# Mutating an antibody Fv against a DUF4351 domain-containing protein

Target, a DUF4351 domain-containing protein from Nostocales: MRESVIYQDIQQEKALSIVIRQLRRKVGTVPPAQLLKIQALDSTQLDDLAEALLDFSDLTDLEAWLAQNQS

Starting Fv, numbered sequentially along each chain: VH: QVQLVQSGAEVKKPGASVKVSCKAFGYTFTIKNIHWVRQAPGQGLEWVGWIYPDSGLTRYAQKFQGRVTMTRDTSISTAYMELSRLRSDDTAVYYCARQNNLDHGAALDYWGQGTMVTVSS VL: DIQMTQSPSSVSASVGDRVTIACQASQSIRDKLNWYQQRPGKAPQLLIYKASNLQSGVPSRFSGSGSGTDFTLTINSLQPEDFATYYCQQSKSTRYTFGGGTKLEIK

Co-folded model of the target and the binder:
């Protein structure tokens, strides 16, 4: 149980790192306030963002996605 | 207990503007998007856009870009939709609806009663 | 924008019948598909969120299925209050779209 939670945290951190790298390529520098919101996403939400970012053109697309995809 | 209450029916001439209000009750207004959806007589539902009340961020359907403005007043838990340069095919019932969280499909879970806007010469 | 196509546009059925309504997306929306019921003269009401989850208060005779591009709303044992228009709607995009609607009429 405890080891499973640590494993999931490591997988989340790796996924987050990849998503942030891809976001920077798509929309440029991500402001700290939005980075905090992305870091708070669960694994399902992060997977959804990873797919959605493929269609992003600029930072306003990320802002809109975060506003729509609140938990 | 959640309720959205809209302003009353409007009759406008072509070229005018209309501003419809949607007052929210029973939840924290700032944390959930408010959508606007219209329905012309005998027609289906057409999405107009949404506003995120906390920041005022908006997203509009492309056909309304440049004619619609969505705003809010958080002090009275009220969202607004303004549609300018009205024409006869803007005649419709305009609904506001609350967006639920992503874990509930970001679905429109509560709707206002609708506001009839009639555009006639 | 993601196009949502409903079929049929109308269906006639009797109380007690089983009815299915189809909705197709122009691209994968995974499970981000919601269903609404609209009775004549009333605002729409949420029935099903995320393809298959019943909204609170919705009778169990309603069910939803599908993922990706193809989705189905099923009504088992139709009741008189079920004669209405049904809409699917995708929430994958930050710009929502609705299907054209399916009017369910009493035979």
């Amino acid at each position: 149980m405890r080891e499973s939670v640590i494993y999931q945290d490591i997988q989340q951190e790796k996924a987050l790192s990849i998503v942030i790298r891809q976001l920077r390529r798509k929309v440029g520098t991500v402001p700290p306030a939005q980075l905090l919101k992305i870091q708070a996403l669960d694994s399902t939400q992060l997977d959804d963002l990873a797919e959605a970012l493929l269609d992003f053109s600029d930072l306003t697309d990320l802002e809109a996605w975060l506003a729509q995809n609140q938990s | 207990q959640v309720q959205l209450v809209q302003s009353g029916a409007e009759v406008k001439k072509p070229g005018a503007s209309v501003k419809v209000s949607c007052k929210a009750f029973g939840y924290t207004f700032t944390i959930k998007n408010i959508h606007w959806v219209r329905q012309a007589p005998g027609q289906g539902l057409e999405w107009v856009g949404w506003i995120y009340p906390d920041s005022g961020l908006t997203r509009y359907a492309q056909k309304f870009q440049g004619r619609v403005t969505m705003t809010r007043d958080t002090s009275i838990s009220t969202a607004y939709m303004e549609l300018s340069r009205l024409r006869s095919d803007d005649t419709a019932v305009y609904y506001c609806a609350r967006q639920n969280n992503l874990d509930h499909g970001a679905a429109l879970d509560y709707w206002g009663q609708g506001t009839m806007v009639t555009v006639s010469s | 924008d993601i196009q949502m196509t409903q079929s049929p546009s109308s269906v006639s059925a009797s109380v007690g019948d089983r009815v299915t309504i189809a909705c197709q997306a122009s691209q994968s929306i995974r499970d981000k598909l919601n269903w609404y019921q609209q009775r004549p003269g009333k605002a729409p009401q949420l029935l099903i969120y995320k393809a298959s989850n019943l909204q609170s208060g919705v009778p169990s005779r309603f069910s939803g299925s599908g993922s990706g591009t193809d989705f189905t709303l099923t009504i088992n044992s139709l009741q008189p209050e079920d004669f209405a228009t049904y809409y699917c709607q995708q929430s994958k995009s930050t710009r929502y779209t609705f299907g054209g609607g399916t009017k369910l009429e009493i035979k």

All structures and effects here are computed predictions, not measurements, and real binding may differ.

## Light-chain T94V

Problem: After light-chain T94V, does the Fv bind more or less avidly?

Solution: More avidly, by prediction. In CDR-L3, valine keeps threonine's packing and backbone hydrogen bond with target Q68 but leaves target A64 and W65. Heavy-chain R59 gains contacts with target T60 and A64, so the benefit may be indirect. This mutant becomes the template, the best design so far and the basis for further mutation.

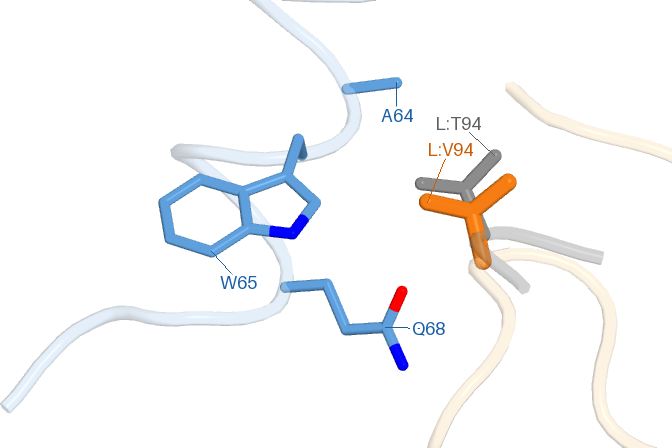
Light-chain T94V beside target A64, W65 and Q68, with the old side chain gray, the new orange and the target blue. Here and below, any dashes link polar atoms that lie close in one sampled model; the text goes by what most predictions agree on, which may be fewer bonds.

## Heavy-chain N33Y+L102Y

Problem: Should we worry that heavy-chain N33Y+L102Y might wreck binding?

Solution: Yes, binding is predicted to worsen greatly. N33 in CDR-H1 only grazes target A67 and Q68, while L102 in CDR-H3 rests against target Q45 and N69. The mutant cannot be placed reliably, and neither tyrosine alone can be blamed. The template stays.

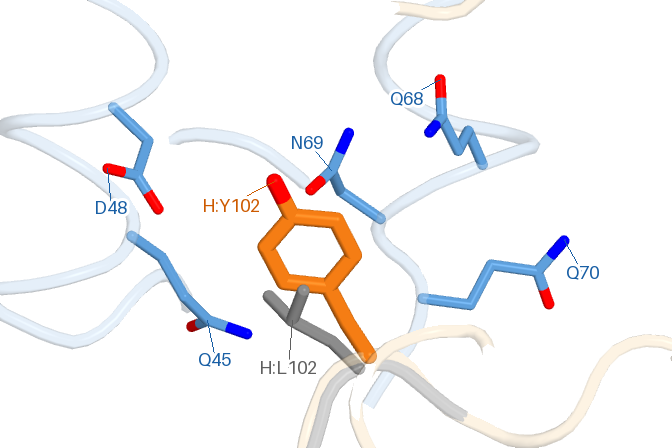
Heavy-chain L102Y laid onto the template's pose, near target Q45, D48 and N69.

## Light-chain Y96H

Problem: Is the light-chain Y96H mutant a stronger binder than the template?

Solution: Yes, it is predicted to be stronger. Tyrosine in CDR-L3 simply lies against target Q68, whereas histidine also hydrogen-bonds to it. That bond plausibly outweighs the contacts with Q68 lost by heavy-chain Q99 and the light-chain V94 backbone. Y96H joins the template.

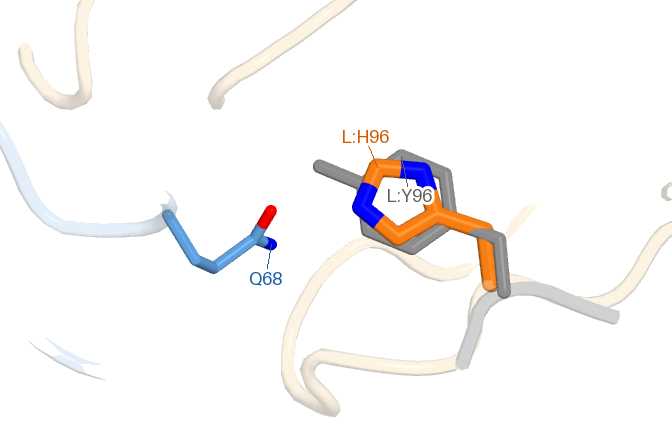
Light-chain Y96H beside target Q68.

## Heavy-chain L57K

Problem: Is binding impaired by heavy-chain L57K?

Solution: Yes, severely, in the model. L57 in CDR-H2 leans on target E63 and A64. Lysine might seem a partner for E63, but no dependable pose emerges, suggesting that nonpolar packing matters more here. Leucine stays.

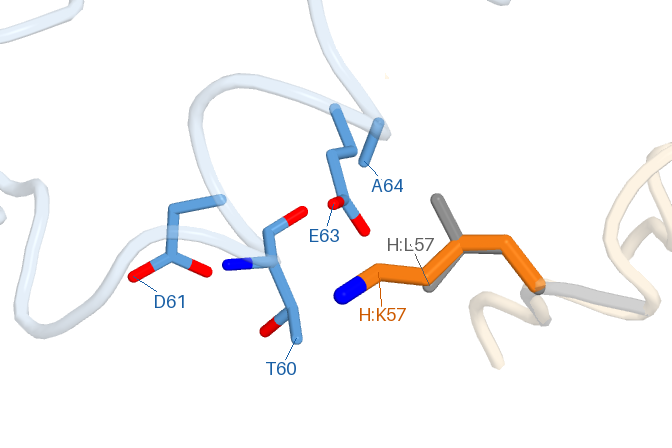
Heavy-chain L57K laid onto the template's pose, near target D61, E63 and A64.

## Light-chain H96F

Problem: How does light-chain H96F change affinity?

Solution: It lowers predicted affinity. Phenylalanine still touches target Q68 but cannot make histidine's hydrogen bond. Since tyrosine also lacks that bond, a well-placed polar ring atom is probably what counts. Histidine stays.

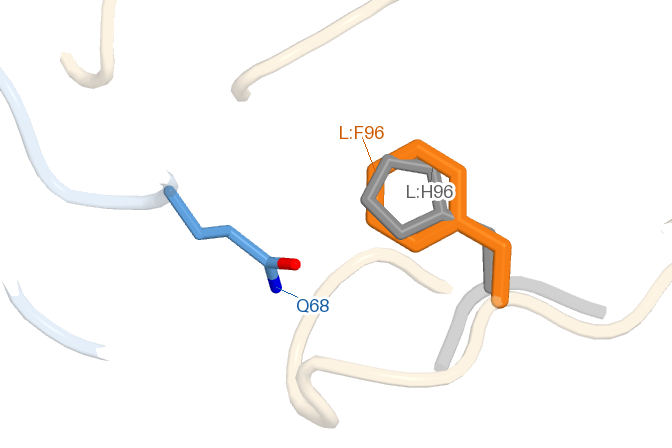
Light-chain H96F beside target Q68.

## Light-chain S93N+V94Y

Problem: After light-chain S93N+V94Y, is the target held more or less avidly?

Solution: Far less avidly, by prediction. In the template, S93 makes a backbone hydrogen bond to target Q68, and V94 sits against the same residue. The mutant has no trustworthy pose. Tyrosine may crowd the site, though the paired mutations leave the cause open. Both are dropped.

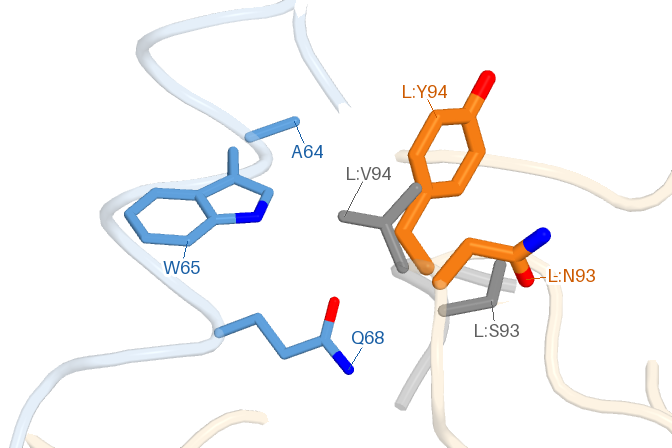
Light-chain S93N+V94Y beside target A64, W65 and Q68.

## Heavy-chain W50A

Problem: Is there reason to fear for binding with heavy-chain W50A?

Solution: Yes, much weaker binding is expected. W50 in CDR-H2 covers target A64 and A67, whose small side chains let a broad ring approach the helix. Alanine makes no lasting contact, and light-chain H96 also loses its packing against target Q68. Tryptophan stays.

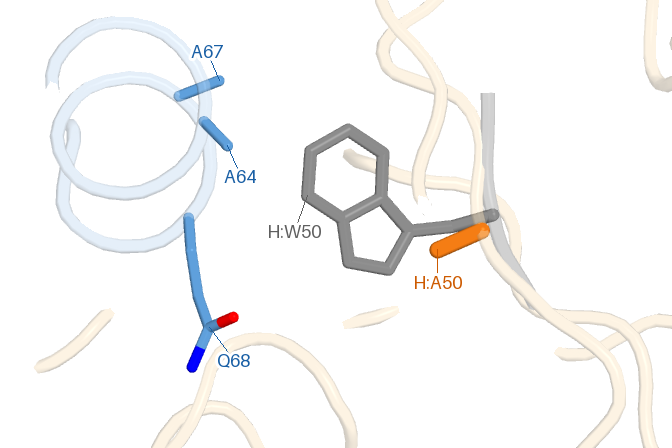
Heavy-chain W50A beside target A64, A67 and Q68.

## Heavy-chain I31L

Problem: Does the heavy-chain I31L mutant bind more strongly than the template?

Solution: No, predicted binding is about equivalent. Either side chain at this CDR-H1 position merely brushes target Q70, so there is probably little to gain or lose. The template is unchanged.

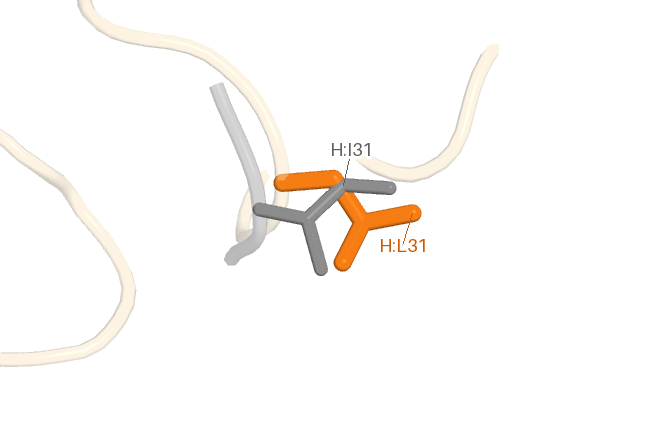
Heavy-chain I31L, with no target residue near enough to draw.

## Heavy-chain R59F

Problem: Does heavy-chain R59F impair binding?

Solution: Yes, modelled binding falls sharply. R59 in CDR-H2 forms a salt bridge with target D61, hydrogen-bonds to target T60 and touches target A64. Phenylalanine offers neither charge nor hydrogen-bond donors, which may explain why no reliable pose is found. Arginine stays.

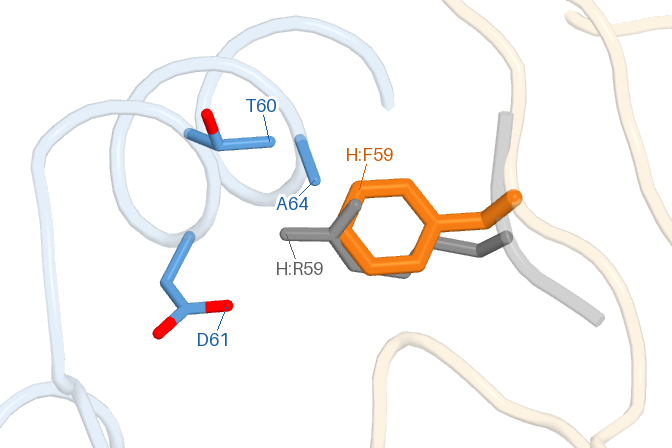
Heavy-chain R59F beside target T60, D61 and A64.

## Heavy-chain Y52N+L57I

Problem: What does heavy-chain Y52N+L57I do to affinity?

Solution: It is expected to lower it. In CDR-H2, asparagine keeps tyrosine's contact with target A67 and adds hydrogen bonds to that residue's backbone and to target Q70. Isoleucine keeps target E63 but trades A64 for A67.

The light chain gains some contacts too, but backbone hydrogen bonds vanish between heavy-chain L102 and target Q70, and between light-chain S91 and target Q68. These losses may outweigh the gains. Neither mutation is isolated, and neither is kept.

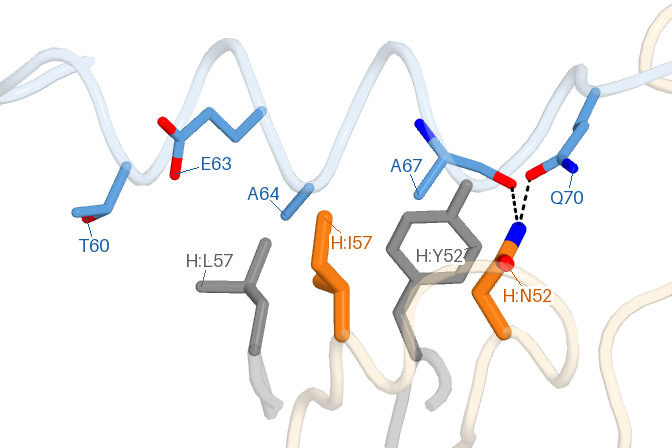
Heavy-chain Y52N+L57I beside target E63, A64, A67 and Q70.

## Heavy-chain L102Y + light-chain V94T

Problem: After heavy-chain L102Y + light-chain V94T, does the Fv bind more or less avidly?

Solution: More avidly, the model predicts. Y102 retains leucine's packing against target Q45 and N69 and its backbone bond with Q70. It also reaches target T44 and D48, packing against and hydrogen-bonding to both. The restored T94 exchanges target Q68 for A64 and W65, while heavy-chain R59 loses its bonds to target T60. This mutant alone cannot apportion the credit, and both mutations enter the template.

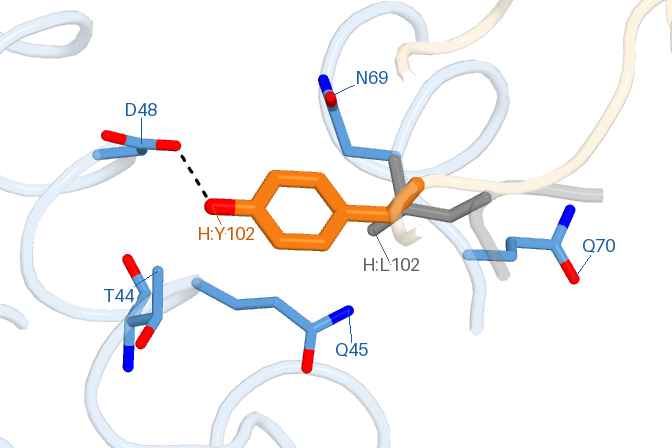
Heavy-chain L102Y beside target T44, Q45, D48, N69 and Q70.

## Light-chain T94Y

Problem: Should we worry about binding after light-chain T94Y?

Solution: Yes, it is predicted to be far worse. Tyrosine meets target D55 instead of A64 and W65. The pose shifts, and heavy-chain W50 and Y52 lose their hold on target A67. The ring seems too bulky for threonine's place, so threonine stays.

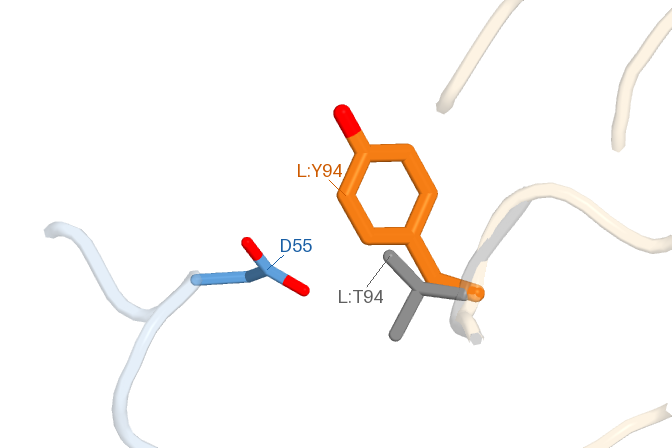
Light-chain T94Y near target D55, with the template laid onto the mutant's pose.

## Light-chain R30K+T94V

Problem: Is the light-chain R30K+T94V mutant a stronger binder than the template?

Solution: No, computed binding is about the same. Lysine in CDR-L1 preserves arginine's salt bridges with target D48 and E51, suggesting that either positive residue serves. Valine keeps target A64 but loses W65, and its earlier advantage is not apparent in this combination. The template stands.

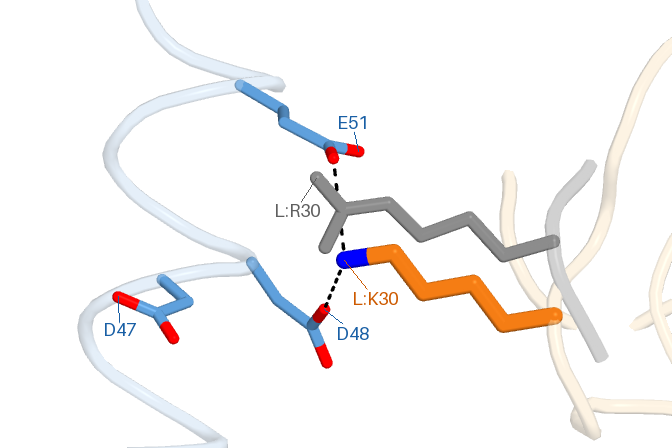
Light-chain R30K beside target D47, D48 and E51.

## Heavy-chain Y102L

Problem: Is binding impaired by heavy-chain Y102L?

Solution: Yes, greatly, by prediction. Of tyrosine's contacts, leucine retains only target N69. This reversal isolates position 102 and supports crediting tyrosine for the earlier gain. It also casts suspicion on N33Y in heavy-chain N33Y+L102Y, although that mutant has a different light chain. Tyrosine stays.

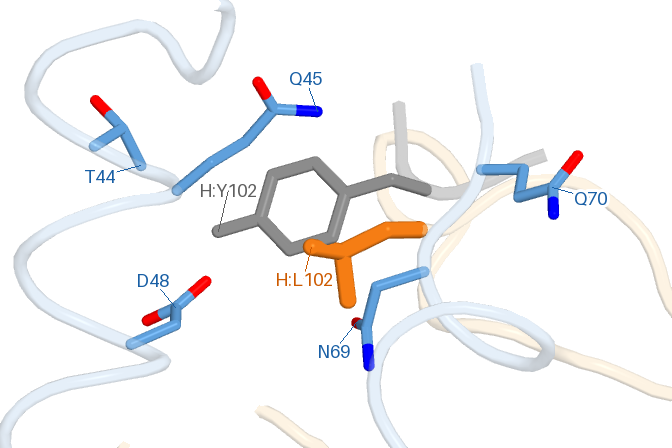
Heavy-chain Y102L beside target T44, Q45, D48, N69 and Q70.

## Heavy-chain Y102R

Problem: How does heavy-chain Y102R change affinity?

Solution: Predicted affinity drops steeply. Arginine forms a salt bridge with target D48 and keeps the contacts with Q45, N69 and Q70. However, tyrosine's packing and hydrogen bonds at target T44 and D48 are gone. Complementary charge apparently cannot replace that fit, and tyrosine remains.

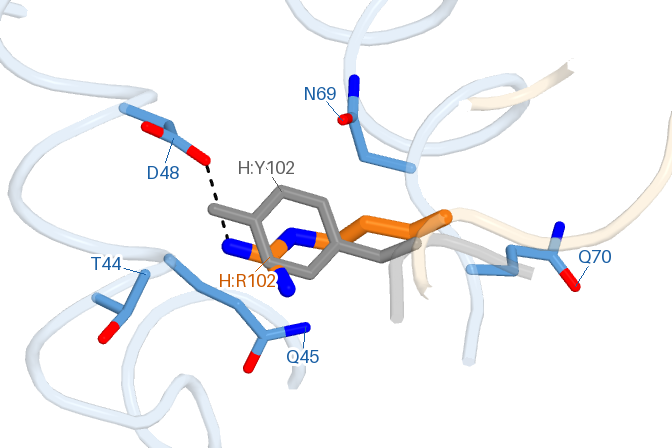
Heavy-chain Y102R beside target T44, Q45, D48, N69 and Q70.

## Heavy-chain R59G

Problem: With heavy-chain R59G, is binding more or less avid?

Solution: Far less avid, as modelled. Glycine has no side chain to pair with target D61 or rest on A64, and the pose becomes uncertain. Together with R59F, this points to the salt bridge as important. Arginine stays.

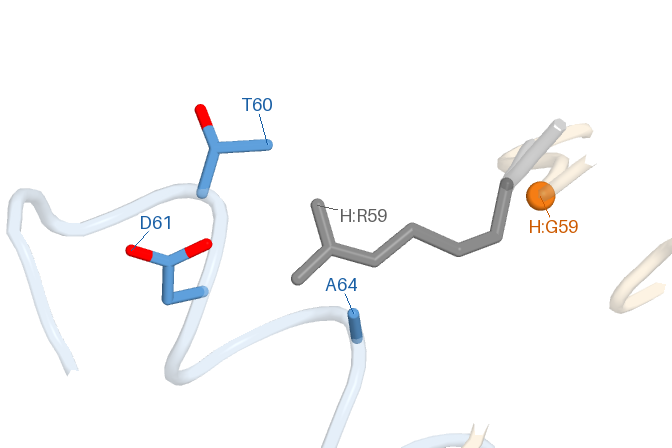
Heavy-chain R59G beside target T60, D61 and A64.

## Heavy-chain Y52F

Problem: Should we fear that heavy-chain Y52F might spoil binding?

Solution: No, predicted binding is essentially unchanged. Phenylalanine loses the hydrogen bond to target Q70 but still lies against A67 and Q70, so the ring seems to matter more than its hydroxyl. The template is retained.

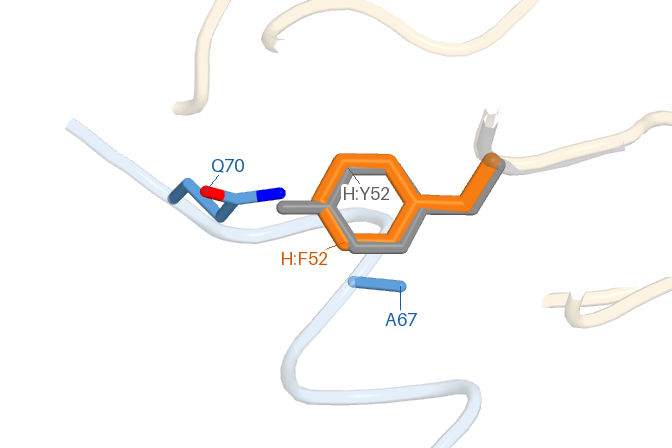
Heavy-chain Y52F beside target A67 and Q70.

## What this target wants from a binder

The best design is heavy-chain L102Y + light-chain Y96H, with light-chain position 94 back at threonine. It is predicted to bind far better than the starting Fv.

Final sequence: VH: QVQLVQSGAEVKKPGASVKVSCKAFGYTFTIKNIHWVRQAPGQGLEWVGWIYPDSGLTRYAQKFQGRVTMTRDTSISTAYMELSRLRSDDTAVYYCARQNNYDHGAALDYWGQGTMVTVSS VL: DIQMTQSPSSVSASVGDRVTIACQASQSIRDKLNWYQQRPGKAPQLLIYKASNLQSGVPSRFSGSGSGTDFTLTINSLQPEDFATYYCQQSKSTRHTFGGGTKLEIK

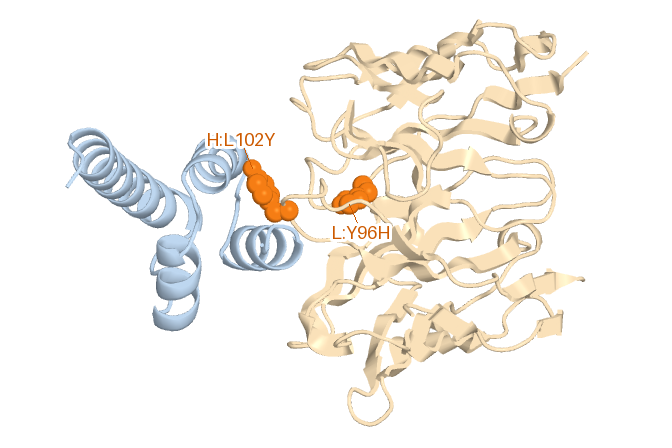
The final complex, with the target pale blue, the binder pale orange, and heavy-chain L102Y and light-chain Y96H as orange spheres.

The predictions favor tyrosine at heavy-chain 102, reaching target T44 and D48, and histidine at light-chain 96, hydrogen-bonding to target Q68. Along the target helix bearing E63, A64 and A67, they favor broad or nonpolar side chains: heavy-chain W50, L57 and an aromatic ring at 52. Acidic target residues suit positive partners, with heavy-chain R59 facing D61, and light-chain R30 (or lysine), K32 and K92 facing the D48 and E51 patch. Light-chain 94 suits a small branched residue, threonine or valine.

The predictions disfavor a bulky ring at light-chain 94, shrinking heavy-chain W50 and removing the charge of heavy-chain R59. They also disfavor trading packing for positive charge at heavy-chain 57 or 102, even with an acidic target residue close by.